Q: What is the target, and where is the site?

A: It is an HTH dtxR-type domain-containing protein from Bacillota, possibly just one domain. The site is mostly helical, mixing charged and hydrophobic side chains. All structures and binding effects here are computed rather than measured.

Q: The target sequence is: MKLHASGEDYLEAILVLKKKLDMVRSVDVARHMGVSKPSVCVAVNTLKDGGFLTMDEDHLLHLTDVGREVAEKIYERHCFFTEQLIAAGVDPETAEVDACRIEHVISNESFERLKEAAFRNQESEISALSKAIKDKPIE

The starting 68-residue minibinder is: SPPPSSEEIRRRIRRIELEMAIAAVMRKILAIKHILENDPNLSKRGRKRLEEEAERLIEELEELKAML

In silico complex, binder last:
């Protein structure tokens, strides 16, 4: 079954909530995402059928290995693009929205290359600044 | 391989968030660099304060990178 972008958003939400709450229920997801609980119930059932998550007898949500990998990938991309867009001068609210659009469609190879290039470029600029400050004449 | 525990998930998220903190500090340093290079009204005292702030942030950056 092919996972859609909305399903990836739910998996990402569960990942983030697991860090905060340890015990995650559908109501926690609904509150976090700002969506109705019936909508969450539909999404959870779809993701269960797809093998991305499970619900135990206490109605707690758990990511499967496949679900976790998807969630971690999307979360990392979201964080990266949000920060890169803000650094480029994009308004933070717009950056968040655009990051959410990009995170689902970029290939892993392109993402990894962009991440490496961004880090290297920024490190180079910071190193140059540090050297400029230290090399200033004492006079 | 075994299913990931909640602790493994938290550890992976913590690493991602540490990388985000590093990126945010780098952004602050580069904002200072931009001001130092482009602000025609920057006084000598103002320049010194910004340079001292950049040095402090560079030290913070190195501490964060050491936590990876």
């Amino acid at each position: 079954m092919k996972l859609h972008a909305s399903g990836e958003d739910y998996l990402e939400a569960i990942l983030v909530l697991k860090k905060k709450l340890d015990m995650v229920r559908s109501v926690d997801v609904a509150r976090h995402m700002g969506v109705s609980k019936p909508s969450v119930c539909v999404a959870v059932n779809t993701l269960k059928d797809g093998g991305f998550l499970t619900m135990d007898e206490d109605h707690l949500l758990h990511l499967t290995d496949v679900g976790r990998e998807v969630a971690e990938k999307i979360y990392e991309r979201h964080c990266f693009f949000t920060e890169q867009l803000i650094a480029a001068g994009v308004d933070p609210e717009t950056a968040e929205v655009d990051a959410c659009r990009i995170e689902h469609v970029i290939s892993n190879e392109s993402f990894e290359r962009l991440k490496e290039a961004a880090f290297r470029n920024q490190e180079s600029e910071i190193s140059a600044l540090s050297k400029a400050i230290k090399d200033k004449p004492i006079e | 391989s075994p299913p990931p525990s909640s602790e493994e998930i938290r550890r992976r998220i913590r690493r991602i968030e540490l990388e985000m903190a590093i990126a945010a500090v780098m952004r602050k340093i580069l904002a200072i660099k931009h001001i130092l290079e482009n602000d025609p009204n920057l006084s000598k005292r103002g320049r010194k304060r910004l340079e001292e702030e950049a040095e402090r942030l560079i030290e913070e950056l190195e501490e964060l990178k050491a936590m990876l």

How do they meet?

A: The binder's first helix runs from target L15 and Y75 to target I126 and L129. Its second returns along target I133, S130 and I126. Residues belong to the binder unless labelled "target".

Q: What does the first step do, with A23L in helix 1 and E59G in helix 2?

A: It is predicted to strengthen binding and becomes the current lead. A23 has no lasting contact, whereas leucine reaches target F80, A118 and F119, plausibly burying hydrophobic surface. Position 59 stays off the interface, though neither mutation is tested alone.

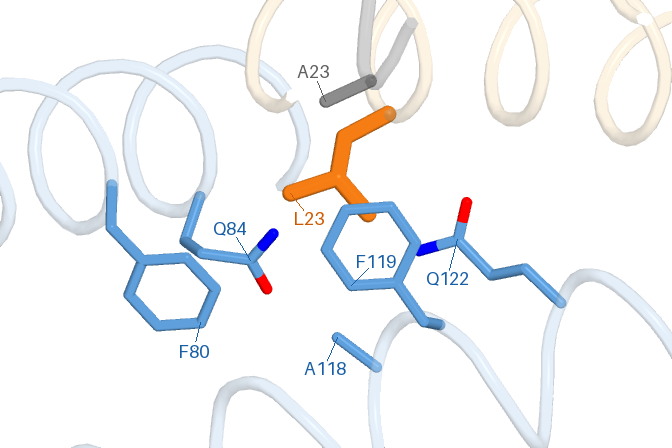
A23L near target F80, A118 and F119, with the old side chain gray, the new orange and target residues blue. Dashes in these pictures mark polar contacts in a single prediction; the discussion ignores those that don't recur across predictions.

Q: And L23K, with N41R in the loop?

A: This ranks higher and is carried forward. Lysine exchanges leucine's hydrophobic partners for target K115, while position 41 has no partner either way. The binder shifts, taking I9 from target L15 to target D65, V66 and E69. That repositioning may matter more than any single contact.

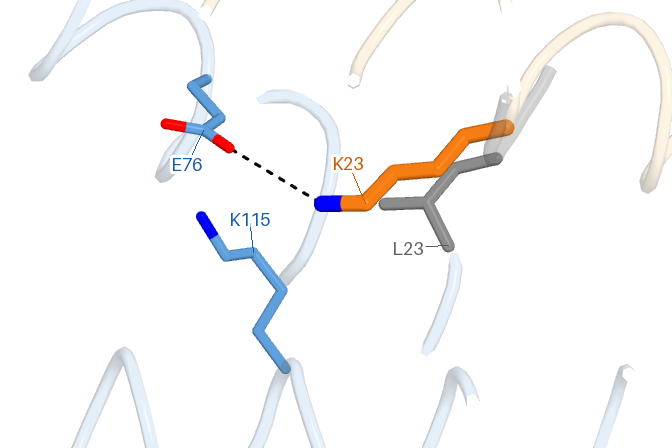
L23K near target E76 and K115, with the old binder overlaid on the new pose.

Q: What about E17R in helix 1 and E51I in helix 2?

A: The ranking is essentially unchanged, so the current lead stays. Position 17 switches its salt bridge from target R68 to target E72. I51 keeps target I133 and adds target I138, but gives up the bridge to target K136. Gains and losses may cancel.

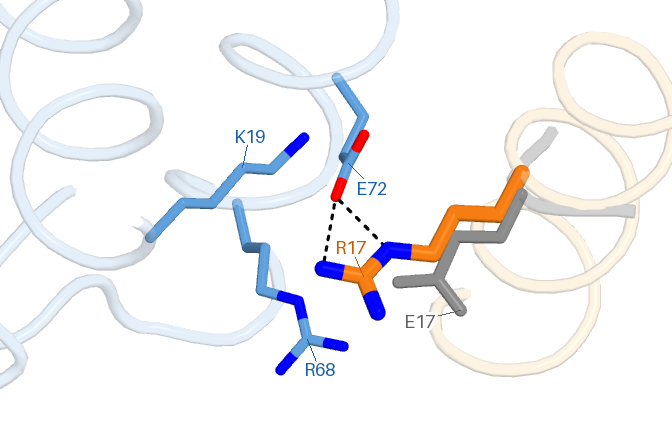
E17R beside target K19, R68 and E72.

Q: How do I9K and M20F, both in helix 1, fare?

A: They are predicted to weaken binding greatly and are dropped. I9 rests against target D65, V66 and E69, and M20 against target Y75, E76 and C79. Neither replacement holds a contact, perhaps because lysine is too polar and phenylalanine too rigid.

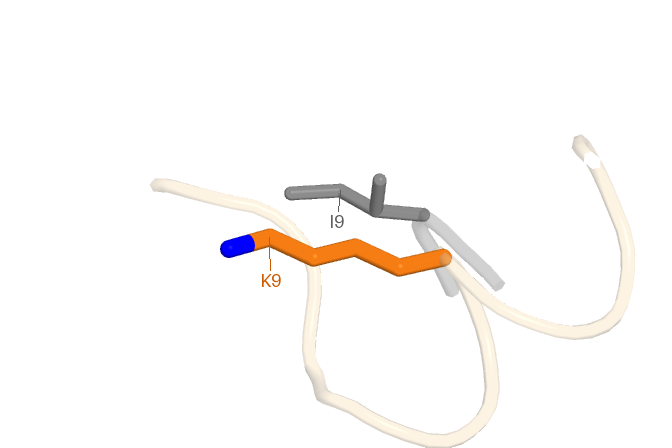
I9K, with the old binder overlaid on the new pose.

Q: And I9A, with L61Y in helix 2?

A: The pair ranks far lower. Alanine, probably too short, loses isoleucine's contacts, and R10's salt bridge to target D65 goes too. Y61 keeps target I126 and adds a hydrogen bond to target E123, without rescuing the pair.

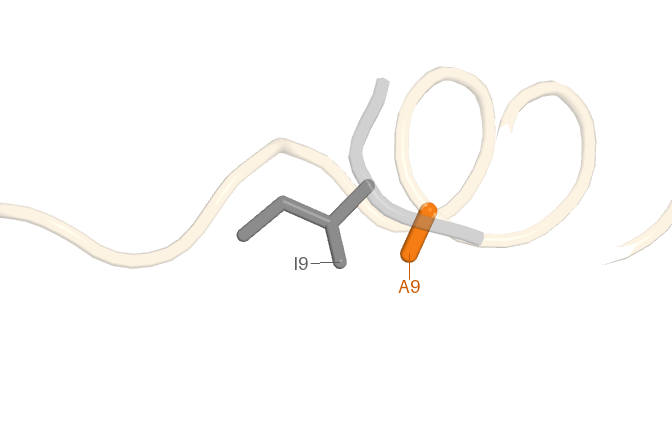
I9A, with the old binder superimposed on the new pose.

Q: What happens when E17R comes with E55M in helix 2?

A: The predicted effect is positive, making this the current lead. R17 again bridges to target E72, removing an acid from beside another acid, though it lies near target R68. M55 retains target I133 and also reaches target K134. Methionine may suit that surface better than glutamate, but the credit cannot be divided.

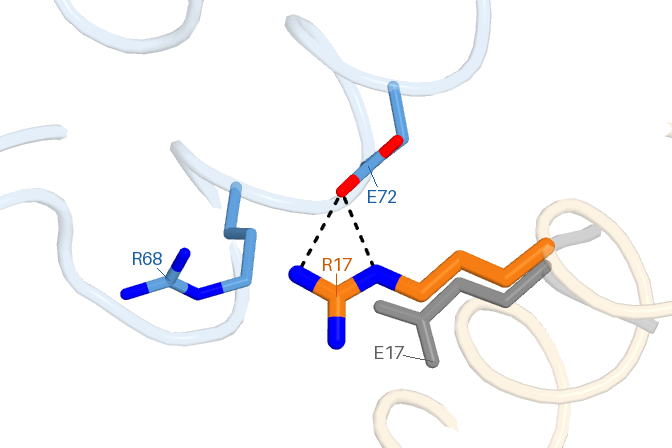
E17R beside target R68 and E72.

Q: What about I16W in helix 1, with L61Y?

A: This is predicted to impair binding severely. I16 lies against target E72, K73 and E76, whereas tryptophan finds no stable partner, suggesting excess bulk. Y61 again hydrogen-bonds to target E123, but may share the blame.

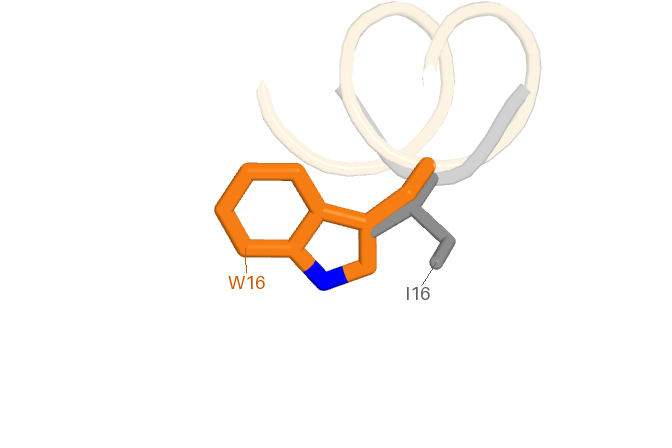
I16W, with the old binder overlaid on the new pose.

Q: And E19K with I29W, both in helix 1?

A: They rank far lower. The variant cannot be placed reliably, so its contacts are unknown. In the current lead, E19 bridges to target K115 and I29 touches target I126, so charge reversal and crowding are both possible causes.

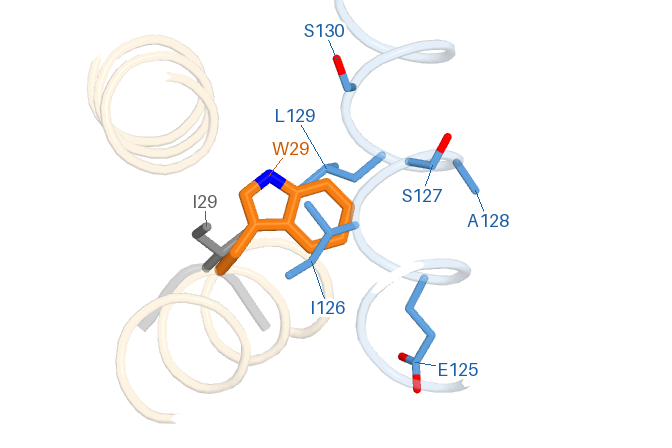
I29W overlaid on the earlier pose, near target E125, I126 and L129.

Q: What do R10K and I16V do in helix 1?

A: They are predicted to weaken binding. K10 still touches target D65 but lacks arginine's salt bridge. V16 keeps target E72 and E76 but loses target K73. Both shorter side chains seem to sacrifice useful reach.

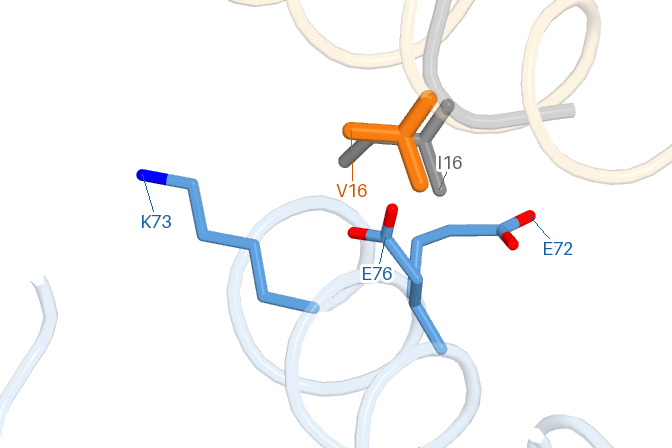
I16V beside target E72, K73 and E76.

Q: How about I13N in helix 1, with L61V?

A: The predicted effect is strongly negative. N13 loses isoleucine's contacts with target R68, E69 and E72, and V61 no longer reaches target I126. The binder moves and I9 comes away too. Hydrophobic bulk at one or both positions probably steadies the pose.

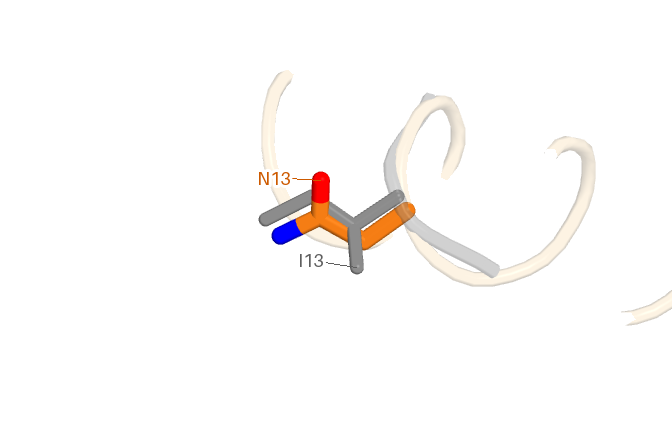
I13N, with the old binder superimposed on the new pose.

Q: And the step combining R10Q and E19K?

A: It ranks much lower. Q10 replaces the salt bridge to target D65 with a hydrogen bond, and K19 loses the bridge to target K115. Although E19 sits near the acidic target E76, lysine forms no pair there. The original charge pairing appears useful.

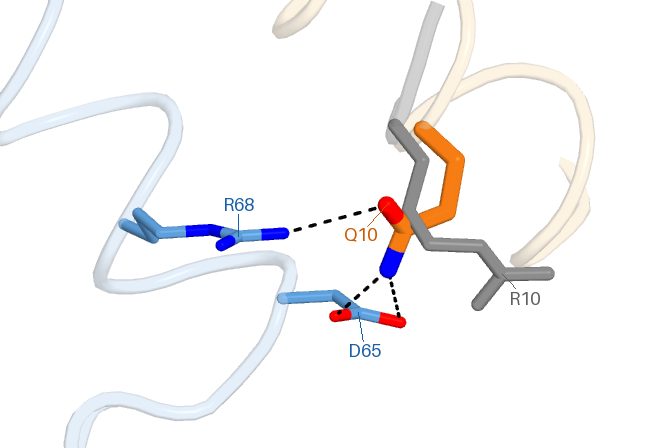
R10Q beside target D65 and R68.

Q: What about L30I in helix 1, with E51A?

A: Predicted binding is about the same, and neither is kept. I30 covers target Q122, E125 and I126 as leucine does. A51 keeps target I133 without bridging to target K136, suggesting that this bridge is dispensable.

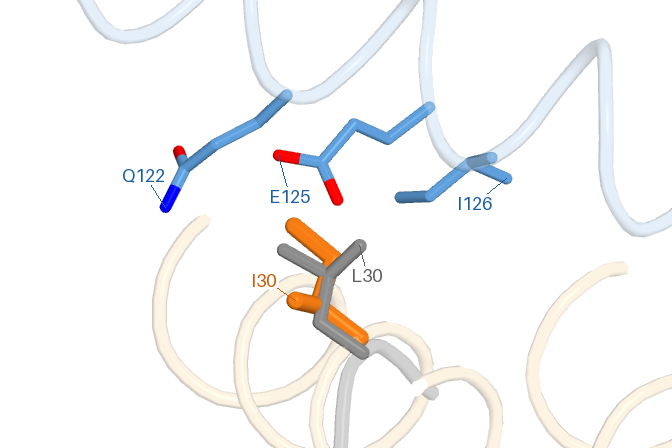
L30I beside target Q122, E125 and I126.

Q: How do M20W and M26E fare in helix 1?

A: They are predicted to impair binding greatly. W20 keeps target Y75 and E76 but trades target C79 for target E72. M26 spans target F119, Q122, E123 and I126, while glutamate retains only the last. An acid probably fits poorly in this partly hydrophobic, partly acidic patch.

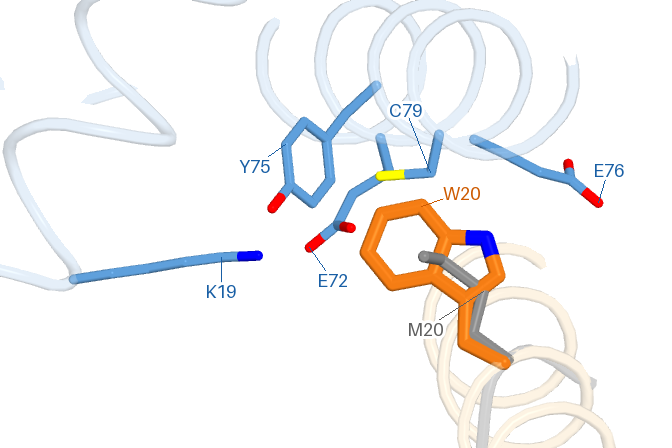
M20W among target E72, Y75, E76 and C79.

Q: And I16L with E51D?

A: This ranks far lower. No dependable pose emerges to show what becomes of I16's packing or E51's salt bridge, so contacts do not explain why such conservative mutations cost so much.

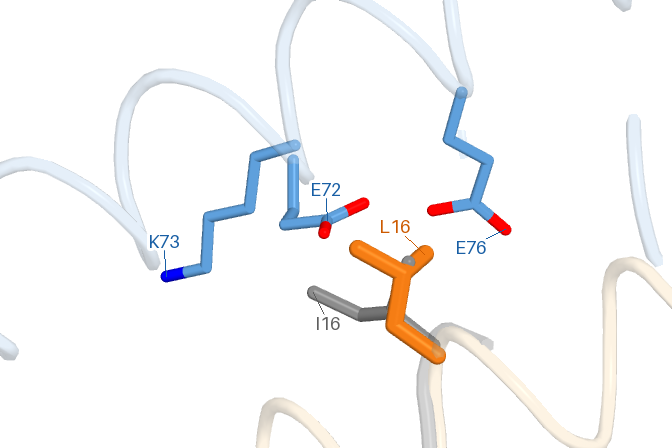
I16L overlaid on the earlier pose, near target E72, K73 and E76.

Q: What comes of K23F and M26R?

A: The predicted effect is negative. K23 only grazes the target in the current lead, whereas phenylalanine settles against target F80, E83, F119 and Q122. R26 keeps methionine's partners and adds a salt bridge to target E123. These gains do not explain the result, though elsewhere I9 loses target V66 and L61 loses target I126.

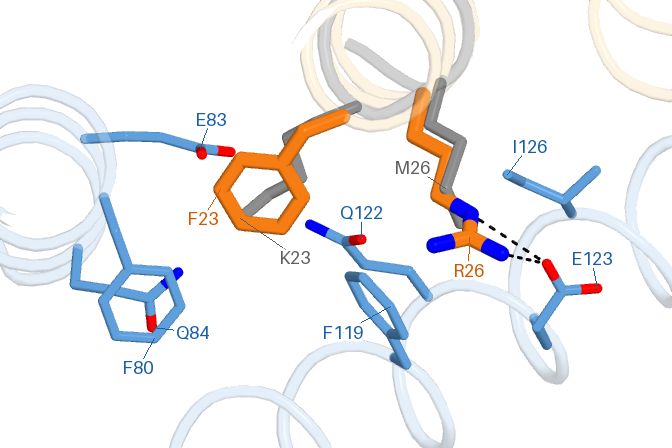
M26R and K23F among target F80, F119, E123 and I126.

Q: How about I29F with E51R?

A: They are predicted to weaken binding sharply, and the pose is too uncertain to read. Phenylalanine might crowd target I126, which I29 touches, while arginine would put a positive charge where E51 pairs with target K136.

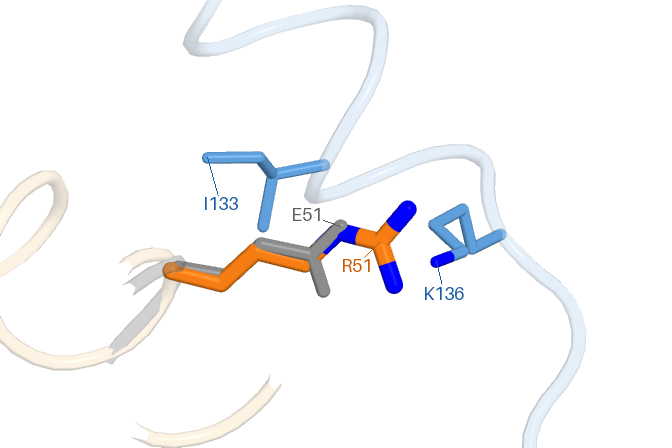
E51R overlaid on the earlier pose, near target I133 and K136.

Q: And I16R with R17E?

A: This step ranks much lower. R16 keeps isoleucine's partners and adds a salt bridge to target E76. E17 bridges to target R68 again, beside the like-charged target E72. That repulsion, or the cost of burying arginine, may outweigh the added bridge.

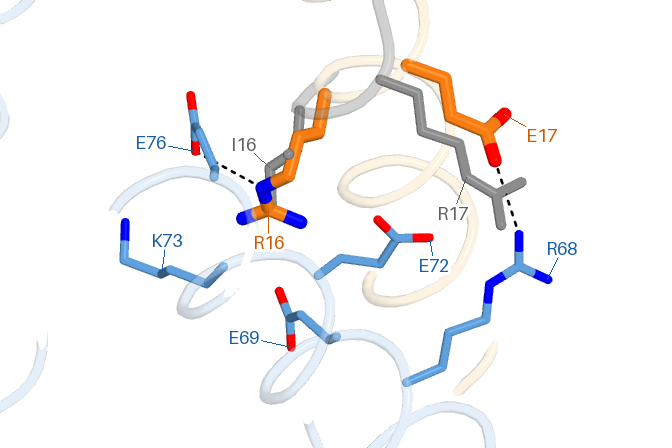
I16R and R17E beside target R68, E72, K73 and E76.

Q: What do M20R and M26T do?

A: Their predicted effect is strongly negative. R20 bridges to target E72 but loses target E76 and C79 and approaches the positive target K19. T26 loses target F119 and E123. The methionines' flexible, nonpolar packing seems hard to replace.

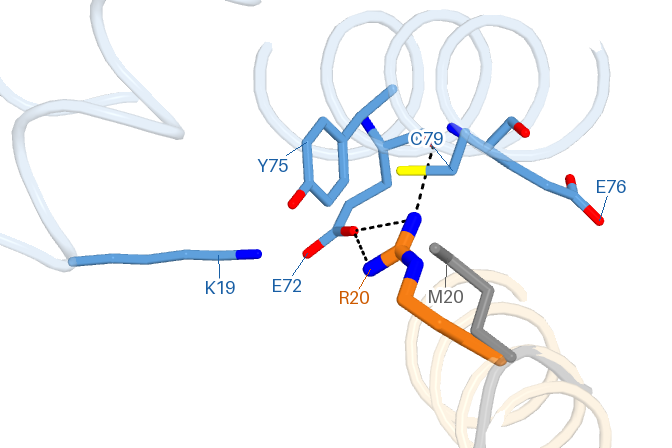
M20R among target K19, E72, Y75 and C79.

Q: Which design is best overall?

A: The one carrying E17R, A23K, N41R, E55M and E59G. It ranks far higher than the start, with a confidently predicted interface.

Its sequence is: SPPPSSEEIRRRIRRIRLEMAIKAVMRKILAIKHILENDPRLSKRGRKRLEEEAMRLIGELEELKAML

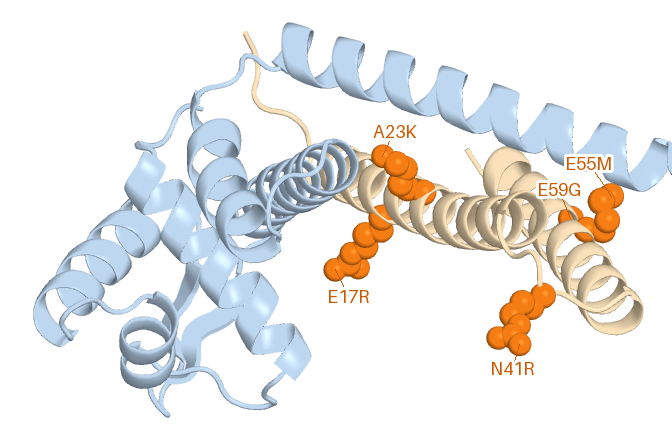
The final complex, with the target pale blue, the binder pale orange and mutated side chains as orange spheres.

Q: What does this target want from a binder?

A: The predictions favor medium-sized hydrophobic side chains, even against charged target residues, whose carbon stems offer packing surface. I9, I13, I16 and M20 follow the target helix from D65 to C79. M26, I29, L30, I58 and L61 surround target I126, and M55 meets target I133. Complementary charges flank them: R10, R12, R17, K33 and K65 pair with target acids, and E19 with target K115.

Isoleucine at 30 and alanine at 51 appear tolerated. The predictions disfavor variants with aromatics at 16, 20, 29 or 61, polar or charged replacements at 9, 13, 16, 20 or 26, or lysine at 19. Even valine and leucine at 16 appear only in lower-ranked designs. Because mutations come in pairs, each preference is an inference, but preserving the hydrophobic fit looks more valuable than adding salt bridges at its expense.